Q: The target is the tRNA-binding domain of methionine--tRNA ligase from Chlorobium limicola.

Target sequence: DFLKVDLRVATVLGAEKVKKAGKLLKLQLKVGTEARQVLAGIAQFYSPEEMVGKQVVLVANLAERTIRGEISQGMILAVEGADGRLCVVEPVGDEINGQQIQ

Starting minibinder: SEAQIYRFRFRGRPLYAVATKVKLPDGEEVYLVFAARKDEDGEWRFGPLGYALSEEEEEEIEKARAKAKEALEKLQ

Folding the sequences together gives this model.
């Protein structure tokens, strides 16, 4: 009964800082034909403007949670880089919005 | 205590996603997914989860992250 993680390419349609939670961005994602809202702890490394238009990797099959009063419908992947900076995982150019990663 | 490891390519290099099942302090069971990659020095670099609701929740998340790291390092 273990979750079979479903990774999808998503496109950031909008982003904004979360009030009273300075480390969080609230992202509006397009995943195929769906829209999703996801909170991500990346505000110290990315501005909202930098995120709009990016493709990211979404964990698409998580139960939603309320985080700091906001609904989050998944999570995006990020990895710490060699310089200690957090780097959002961006798919390679052949991936398209909504594609499941295997 | 279960973890599943997924490997995919990212900018010509492998990127790993490690999924773990975690019981949070309020009794809720959730799946957490930690991204990881090896840097050019061969060191594992892991992604954080930076939205804990409480210190107790953060503690459980960090325990899960540590188990995910241990599981991935055993693939070596």
């Amino acid at each position: 009964d273990f979750l079979k993680v479903d990774l999808r390419v998503a496109t950031v349609l909008g982003a904004e800082k979360v009030k009273k939670a300075g480390k969080l961005l609230k992202l509006q994602l397009k995943v195929g034909t769906e829209a999703r809202q996801v909170l991500a702890g990346i505000a110290q490394f990315y501005s909202p403007e930098e995120m709009v238009g990016k493709q990211v990797v979404l964990v698409a099959n998580l139960a939603e949670r309320t985080i700091r009063g906001e609904i989050s419908q998944g999570m995006i992947l990020a990895v710490e880089g060699a310089d200690g900076r957090l780097c959002v995982v961006e798919p390679v150019g052949d991936e398209i919005n909504g594609q499941q990663i295997q | 205590s279960e973890a599943q490891i997924y490997r995919f390519r990212f900018r010509g290099r492998p990127l790993y996603a490690v999924a773990t099942k975690v019981k949070l302090p309020d009794g809720e069971e959730v799946y957490l997914v930690f991204a990881a990659r090896k840097d050019e020095d061969g060191e594992w670099r892991f992604g954080p989860l930076g939205y804990a609701l409480s210190e107790e929740e953060e503690e459980e998340i960090e325990k899960a992250r540590a188990k995910a790291k241990e599981a991935l390092e055993k693939l070596q």

A: The structures and binding effects here, however plausible, are computed rather than measured.

Q: Does A17W in the binder help or hurt?

A: It is predicted to hurt badly. Ala17, on the second strand, grazes the target's Leu7 and Leu77. With tryptophan, no reliable bound arrangement emerges, probably because the ring has no room.

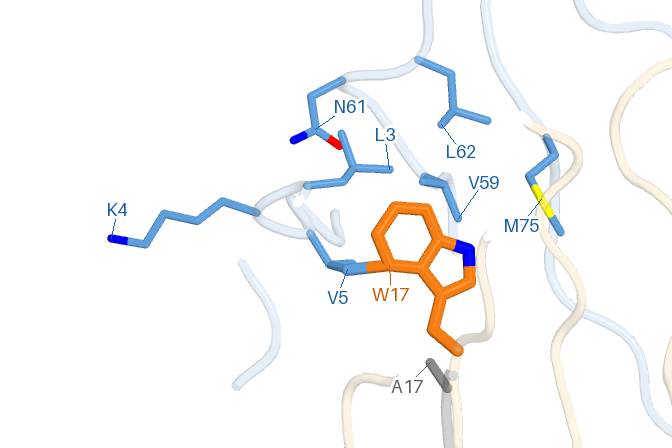
A17W near target Val5, Val59 and Leu62, with the old side chain gray, the new one orange and target residues blue. Only one of the repeated predictions is pictured each time, with dashes for its possible hydrogen bonds; the text counts only contacts that most of the models share.

Q: Is G47T harmful or helpful to the complex?

A: Very harmful, by prediction. Gly47, on the fourth strand, lies lightly against target Ala78, Val79 and Glu80. Threonine leaves the placement uncertain, suggesting that its branched side chain crowds this spot.

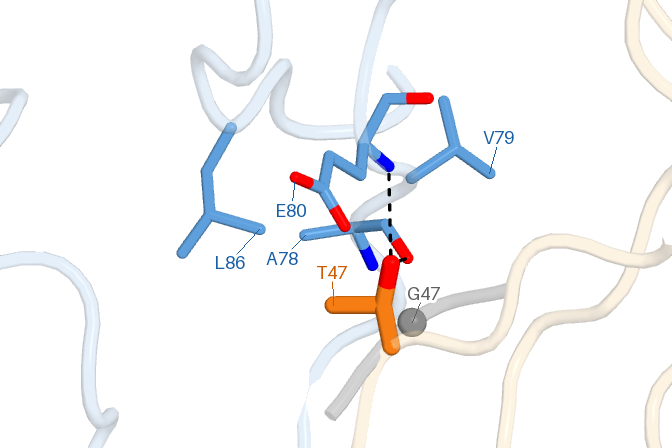
G47T with target Ala78, Val79, Glu80 and Leu86.

Q: Is L49A bad news for binding?

A: No, predicted binding rises, and this variant becomes the running best. Loop residue Leu49 packs against target Met75, which alanine only brushes, but the binder's Pro48 gains contact with target Ala78. Less bulk may let the loop settle closer.

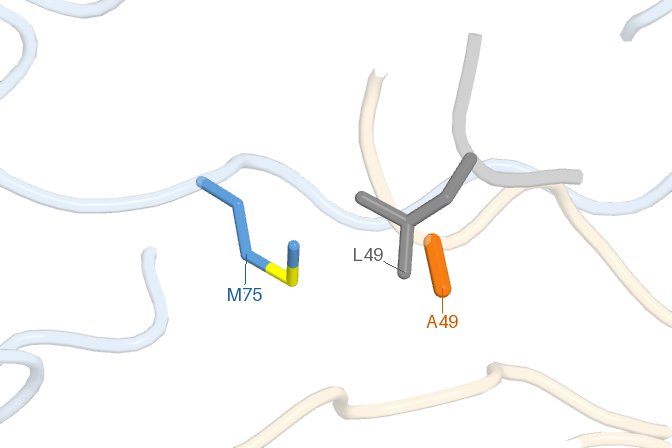
L49A beside target Met75.

Q: Does pairing E2L with Y31L help or hurt?

A: It hurts in the prediction. Position 2 only skims target Phe2 either way. Tyr31, on the third strand, hydrogen-bonds to the backbone of target Asp1 and Leu3 and packs against Phe2 and Leu3. Leucine trades all that for target Leu62. This is the likelier cause, though the edits come together.

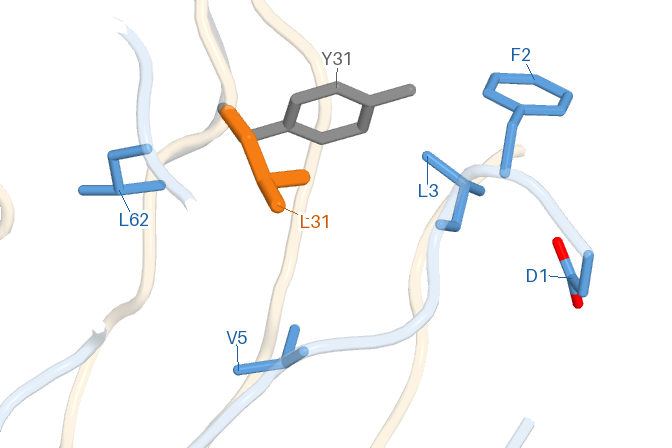
Y31L with target Asp1, Phe2, Leu3 and Leu62.

Q: Are A52E and R65K together harmful or helpful?

A: Harmful, as modelled. Unlike alanine, loop residue Glu52 reaches the target, touching Leu24 and forming a salt bridge with Arg68. The binder's helical position 65 makes no lasting contact either way. Its Ala19 loses target Phe2, but the contacts don't clearly explain the decline.

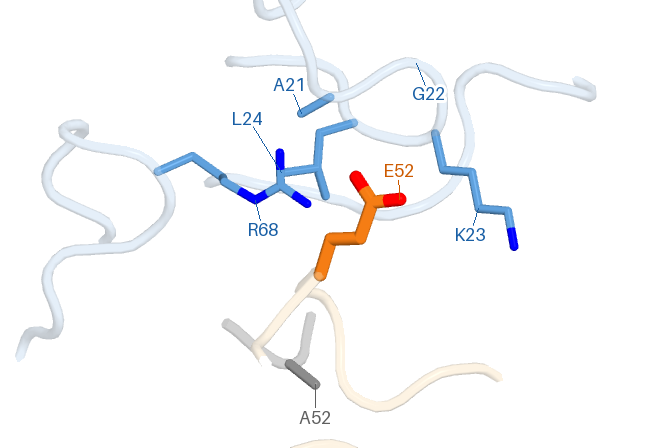
A52E near target Leu24 and Arg68, with the old binder laid onto the new pose.

Q: Is K21V with L53F bad news?

A: Yes, predicted binding suffers. Val21, on the second strand, packs more closely against target Phe2 than lysine does. However, Phe53 gives up leucine's light loop contacts with target Arg65 through Arg68, and the binder's Tyr31 loses both hydrogen bonds. Either edit could be responsible.

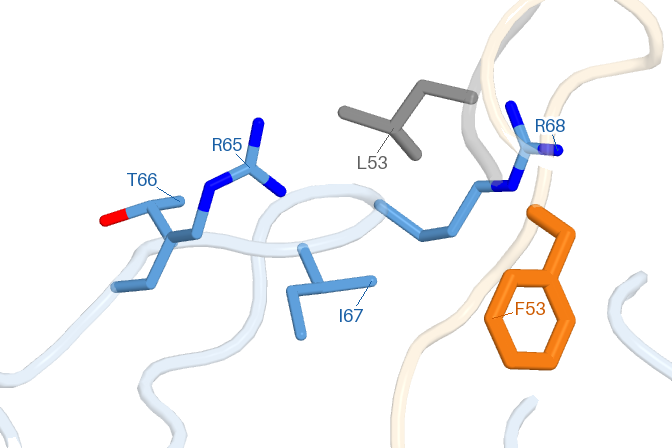
L53F with target Arg65, Thr66, Ile67 and Arg68.

Q: Does G47N help or hurt?

A: It is expected to hurt, though less than threonine. Asparagine grazes the same target residues as glycine, plus Leu86. Contacts shift elsewhere, and the binder's Pro48 loses target Ala78. Both replacements suggest there is little room for a side chain here.

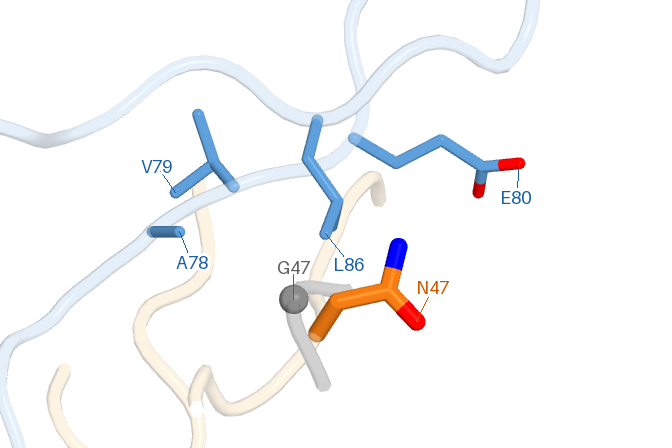
G47N with target Ala78, Val79, Glu80 and Leu86.

Q: Is R37A plus A52E harmful or helpful?

A: Very harmful, the prediction says. Glu52 again meets target Leu24 and Arg68, while alanine on the third strand hardly reaches target Val79, which Arg37 packs against. Losing arginine's long side chain plausibly outweighs the new salt bridge.

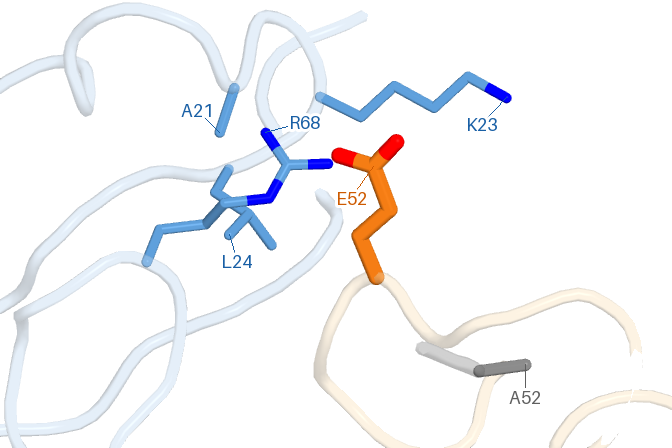
A52E near target Lys23, Leu24 and Arg68, with the old binder laid onto the new pose.

Q: Is Y31F bad news for binding?

A: Yes, computed binding drops. Phenylalanine still packs against target Leu3 but loses Phe2 and the hydrogen bonds to the Asp1 and Leu3 backbone. Only a hydroxyl is removed, so that group appears to help hold the target's N-terminus.

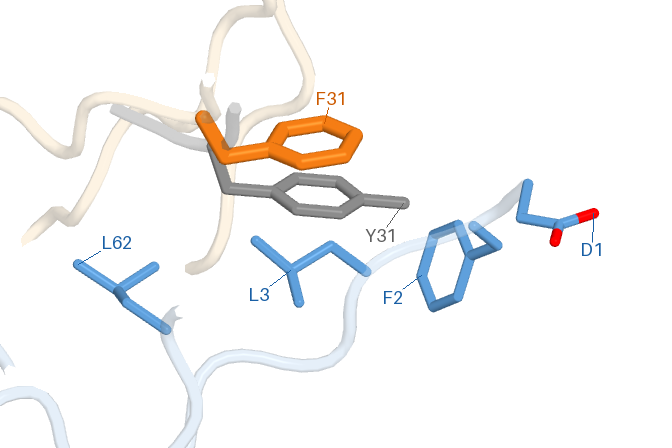
Y31F with target Asp1, Phe2, Leu3 and Leu62.

Q: Does P48Y with A52E help or hurt?

A: It helps greatly in the prediction, and both edits enter the running best. Loop residue Pro48 contacts target Ala78 and Leu86, whereas tyrosine lies against Met75, a good partner for an aromatic ring. Glu52 only brushes target Lys23, Leu24 and Arg68. On the binder's first strand, Phe8 gains packing and Arg9 a backbone hydrogen bond with target Gln102. Since A52E also appears in two poorer variants, tyrosine is the likelier driver, though it is not isolated.

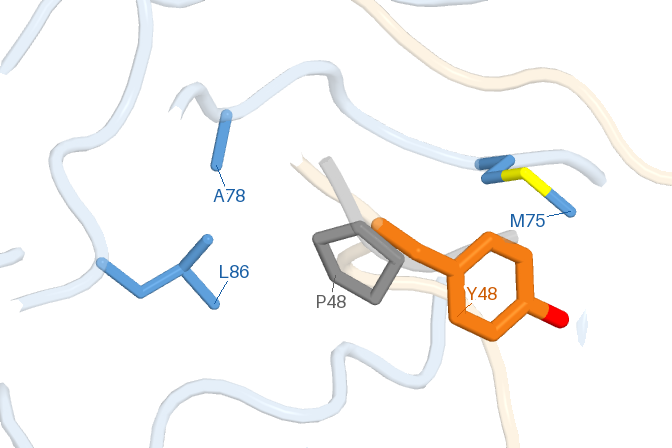
P48Y with target Met75, Ala78 and Leu86.

Q: Is Y48L harmful or helpful?

A: Harmful, as computed. Leucine also packs against target Met75, but despite gains elsewhere, the binder's first strand loses both Gln102 contacts and Phe10's contact with target Ile101. The ring may seat the whole binder in a way leucine cannot.

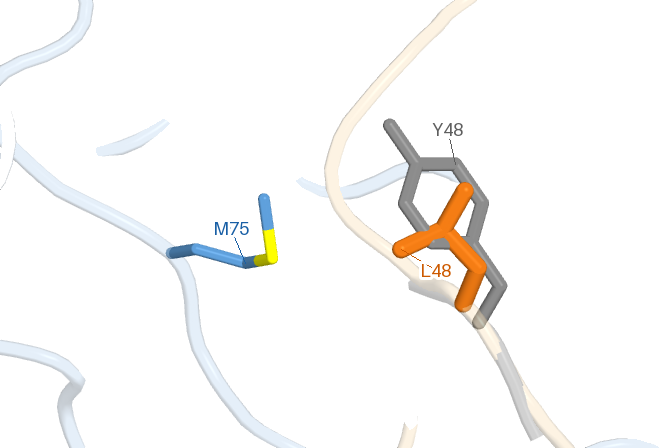
Y48L beside target Met75.

Q: Are E2P and F10V together bad news?

A: No, predicted binding improves, and both join the running best. Pro2 drops glutamate's faint contact with target Phe2. On the first strand, Val10 keeps phenylalanine's contacts with target Val89 and Ile101 and swaps Val57 for Pro91, so a compact, strand-friendly side chain seems sufficient. The binder's Tyr31 loses its bond to target Asp1, but Gln4 gains hydrogen bonds to Asp1 and Leu3, and Lys21 a salt bridge with Asp1. The credit cannot be divided.

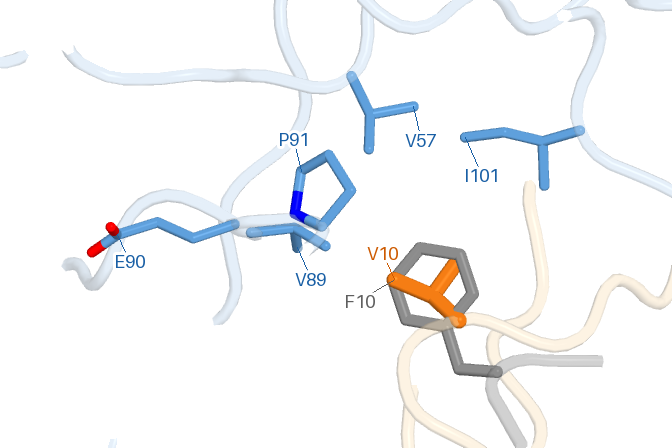
F10V with target Val57, Val89, Pro91 and Ile101.

Q: Does R37E with F46K help or hurt?

A: It hurts sharply in the model. Glu37 largely loses arginine's contact with target Val79 and may be repelled by Glu80. On the fourth strand, Lys46 keeps phenylalanine's backbone hydrogen bond to target Glu80 and adds packing there. The binder's Gln4 also loses its hydrogen bonds. Arg37 again looks important, though F46K may contribute.

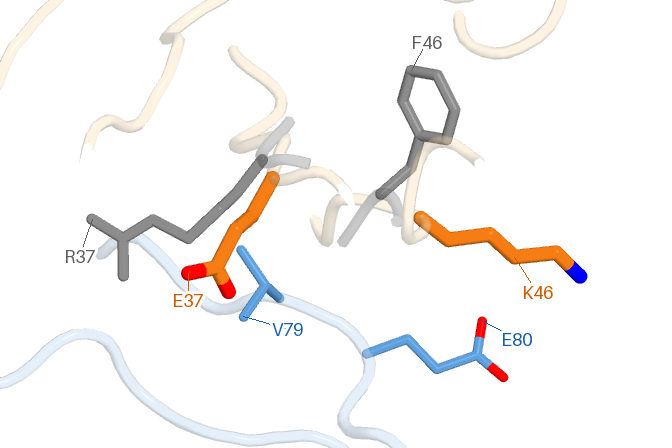
F46K and R37E with target Val79 and Glu80.

Q: Is Y6Q plus K21R harmful or helpful?

A: Neither; it is predicted to be roughly neutral, and the running best stays. On the first strand, Gln6 keeps tyrosine's packing with target Lys4 and Val5, loses Phe2, and hydrogen-bonds to the backbone of Val5 instead of Leu3. Arg21 loses lysine's salt bridge with target Asp1. These contacts seem adaptable, unless the edits offset each other.

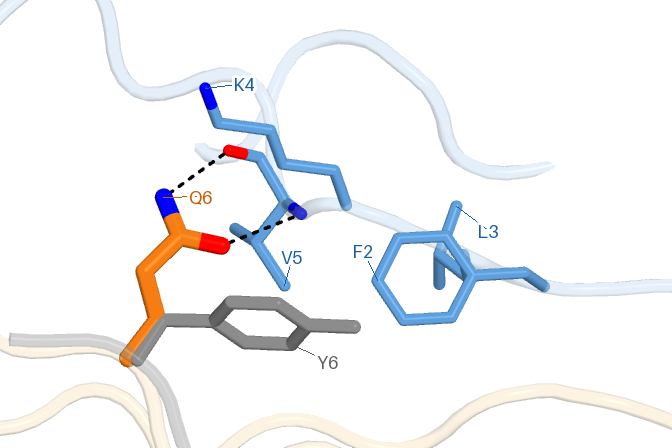
Y6Q with target Phe2, Leu3, Lys4 and Val5.

Q: Is R45M bad news for binding?

A: Yes, modelled binding weakens. Arg45, on the fourth strand, rests against target Ala82, while methionine shifts to Gly81. The binder's Gln4 loses its bond to target Asp1, and Phe8 loses target Val5. Positive charge may suit the area around target Glu80, although no salt bridge shows there.

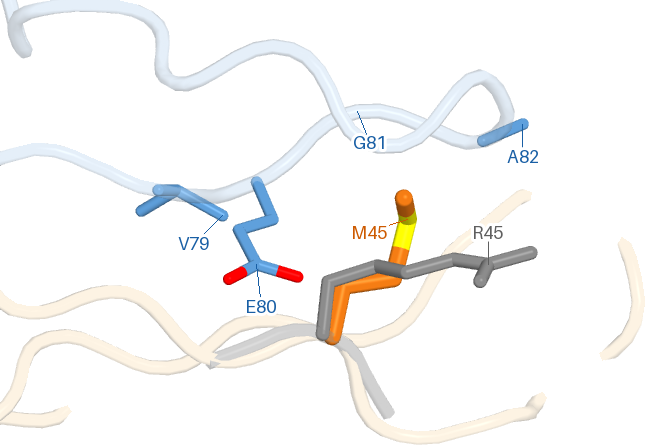
R45M with target Val79, Glu80, Gly81 and Ala82.

Q: Does R45Y with F46G help or hurt?

A: It is predicted to hurt heavily. Tyr45 moves from target Ala82 to Val79, and the binder's Arg37 loses its contact with that valine. Gly46 keeps the backbone bond to target Glu80, but glycine may loosen the strand. Either edit could matter.

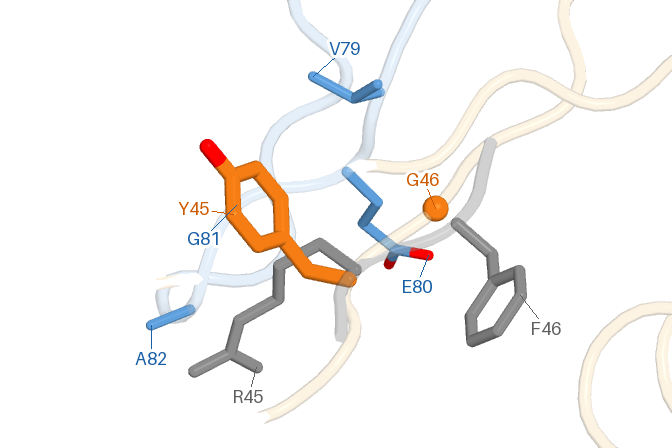
R45Y and F46G with target Val79, Glu80, Gly81 and Ala82.

Q: Which design is best overall?

A: The one carrying E2P, F10V, P48Y, L49A and A52E. It is predicted to bind far better than the start, with a confidently modelled interface.

Final sequence: SPAQIYRFRVRGRPLYAVATKVKLPDGEEVYLVFAARKDEDGEWRFGYAGYELSEEEEEEIEKARAKAKEALEKLQ

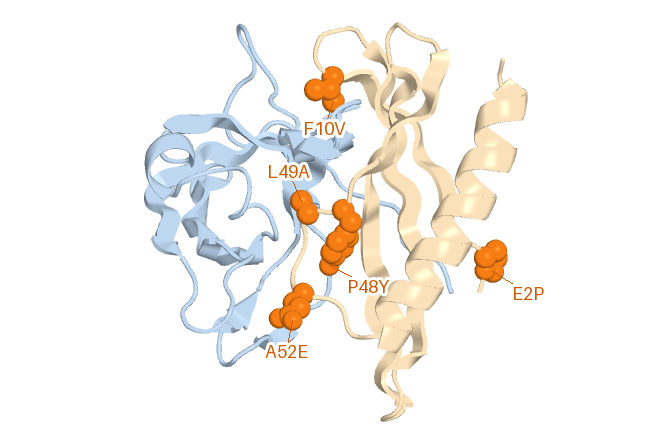
The final complex, with the target pale blue, the binder pale orange and side chains that differ from the start as orange spheres.

Q: What does this target want from a binder?

A: The predictions favor a sheet with a hydrophobic face and hydrogen bonds around its edges. Binder Phe8, Val10, Leu15, Val33 and Ala35 cover target Val5, Leu7, Val59, Leu77, Val89, Pro91 and Ile101. Binder Gln4, Tyr6 and Tyr31 hydrogen-bond to the target's N-terminal backbone, and position 31 does best with its hydroxyl. Backbone bonds join binder Arg9 to target Gln102, Phe46 to Glu80, and Ala49 and Gly50 to Gly41.

In the binder's loop, they favor tyrosine at 48 against target Met75 and a small residue at 49. Binder Tyr51 packs against target Leu39, Arg65, Ile67 and Met75, while Glu52 and Glu57 pair with target Arg68 and Arg65. Arginine is preferred at binder positions 37 and 45, beside target Val79 and Ala82.

They disfavor bulk at Ala17, replacing Gly47, and, with less certainty, shortening Arg37 or reversing its charge. A new salt bridge or extra contact does not by itself mean better predicted binding.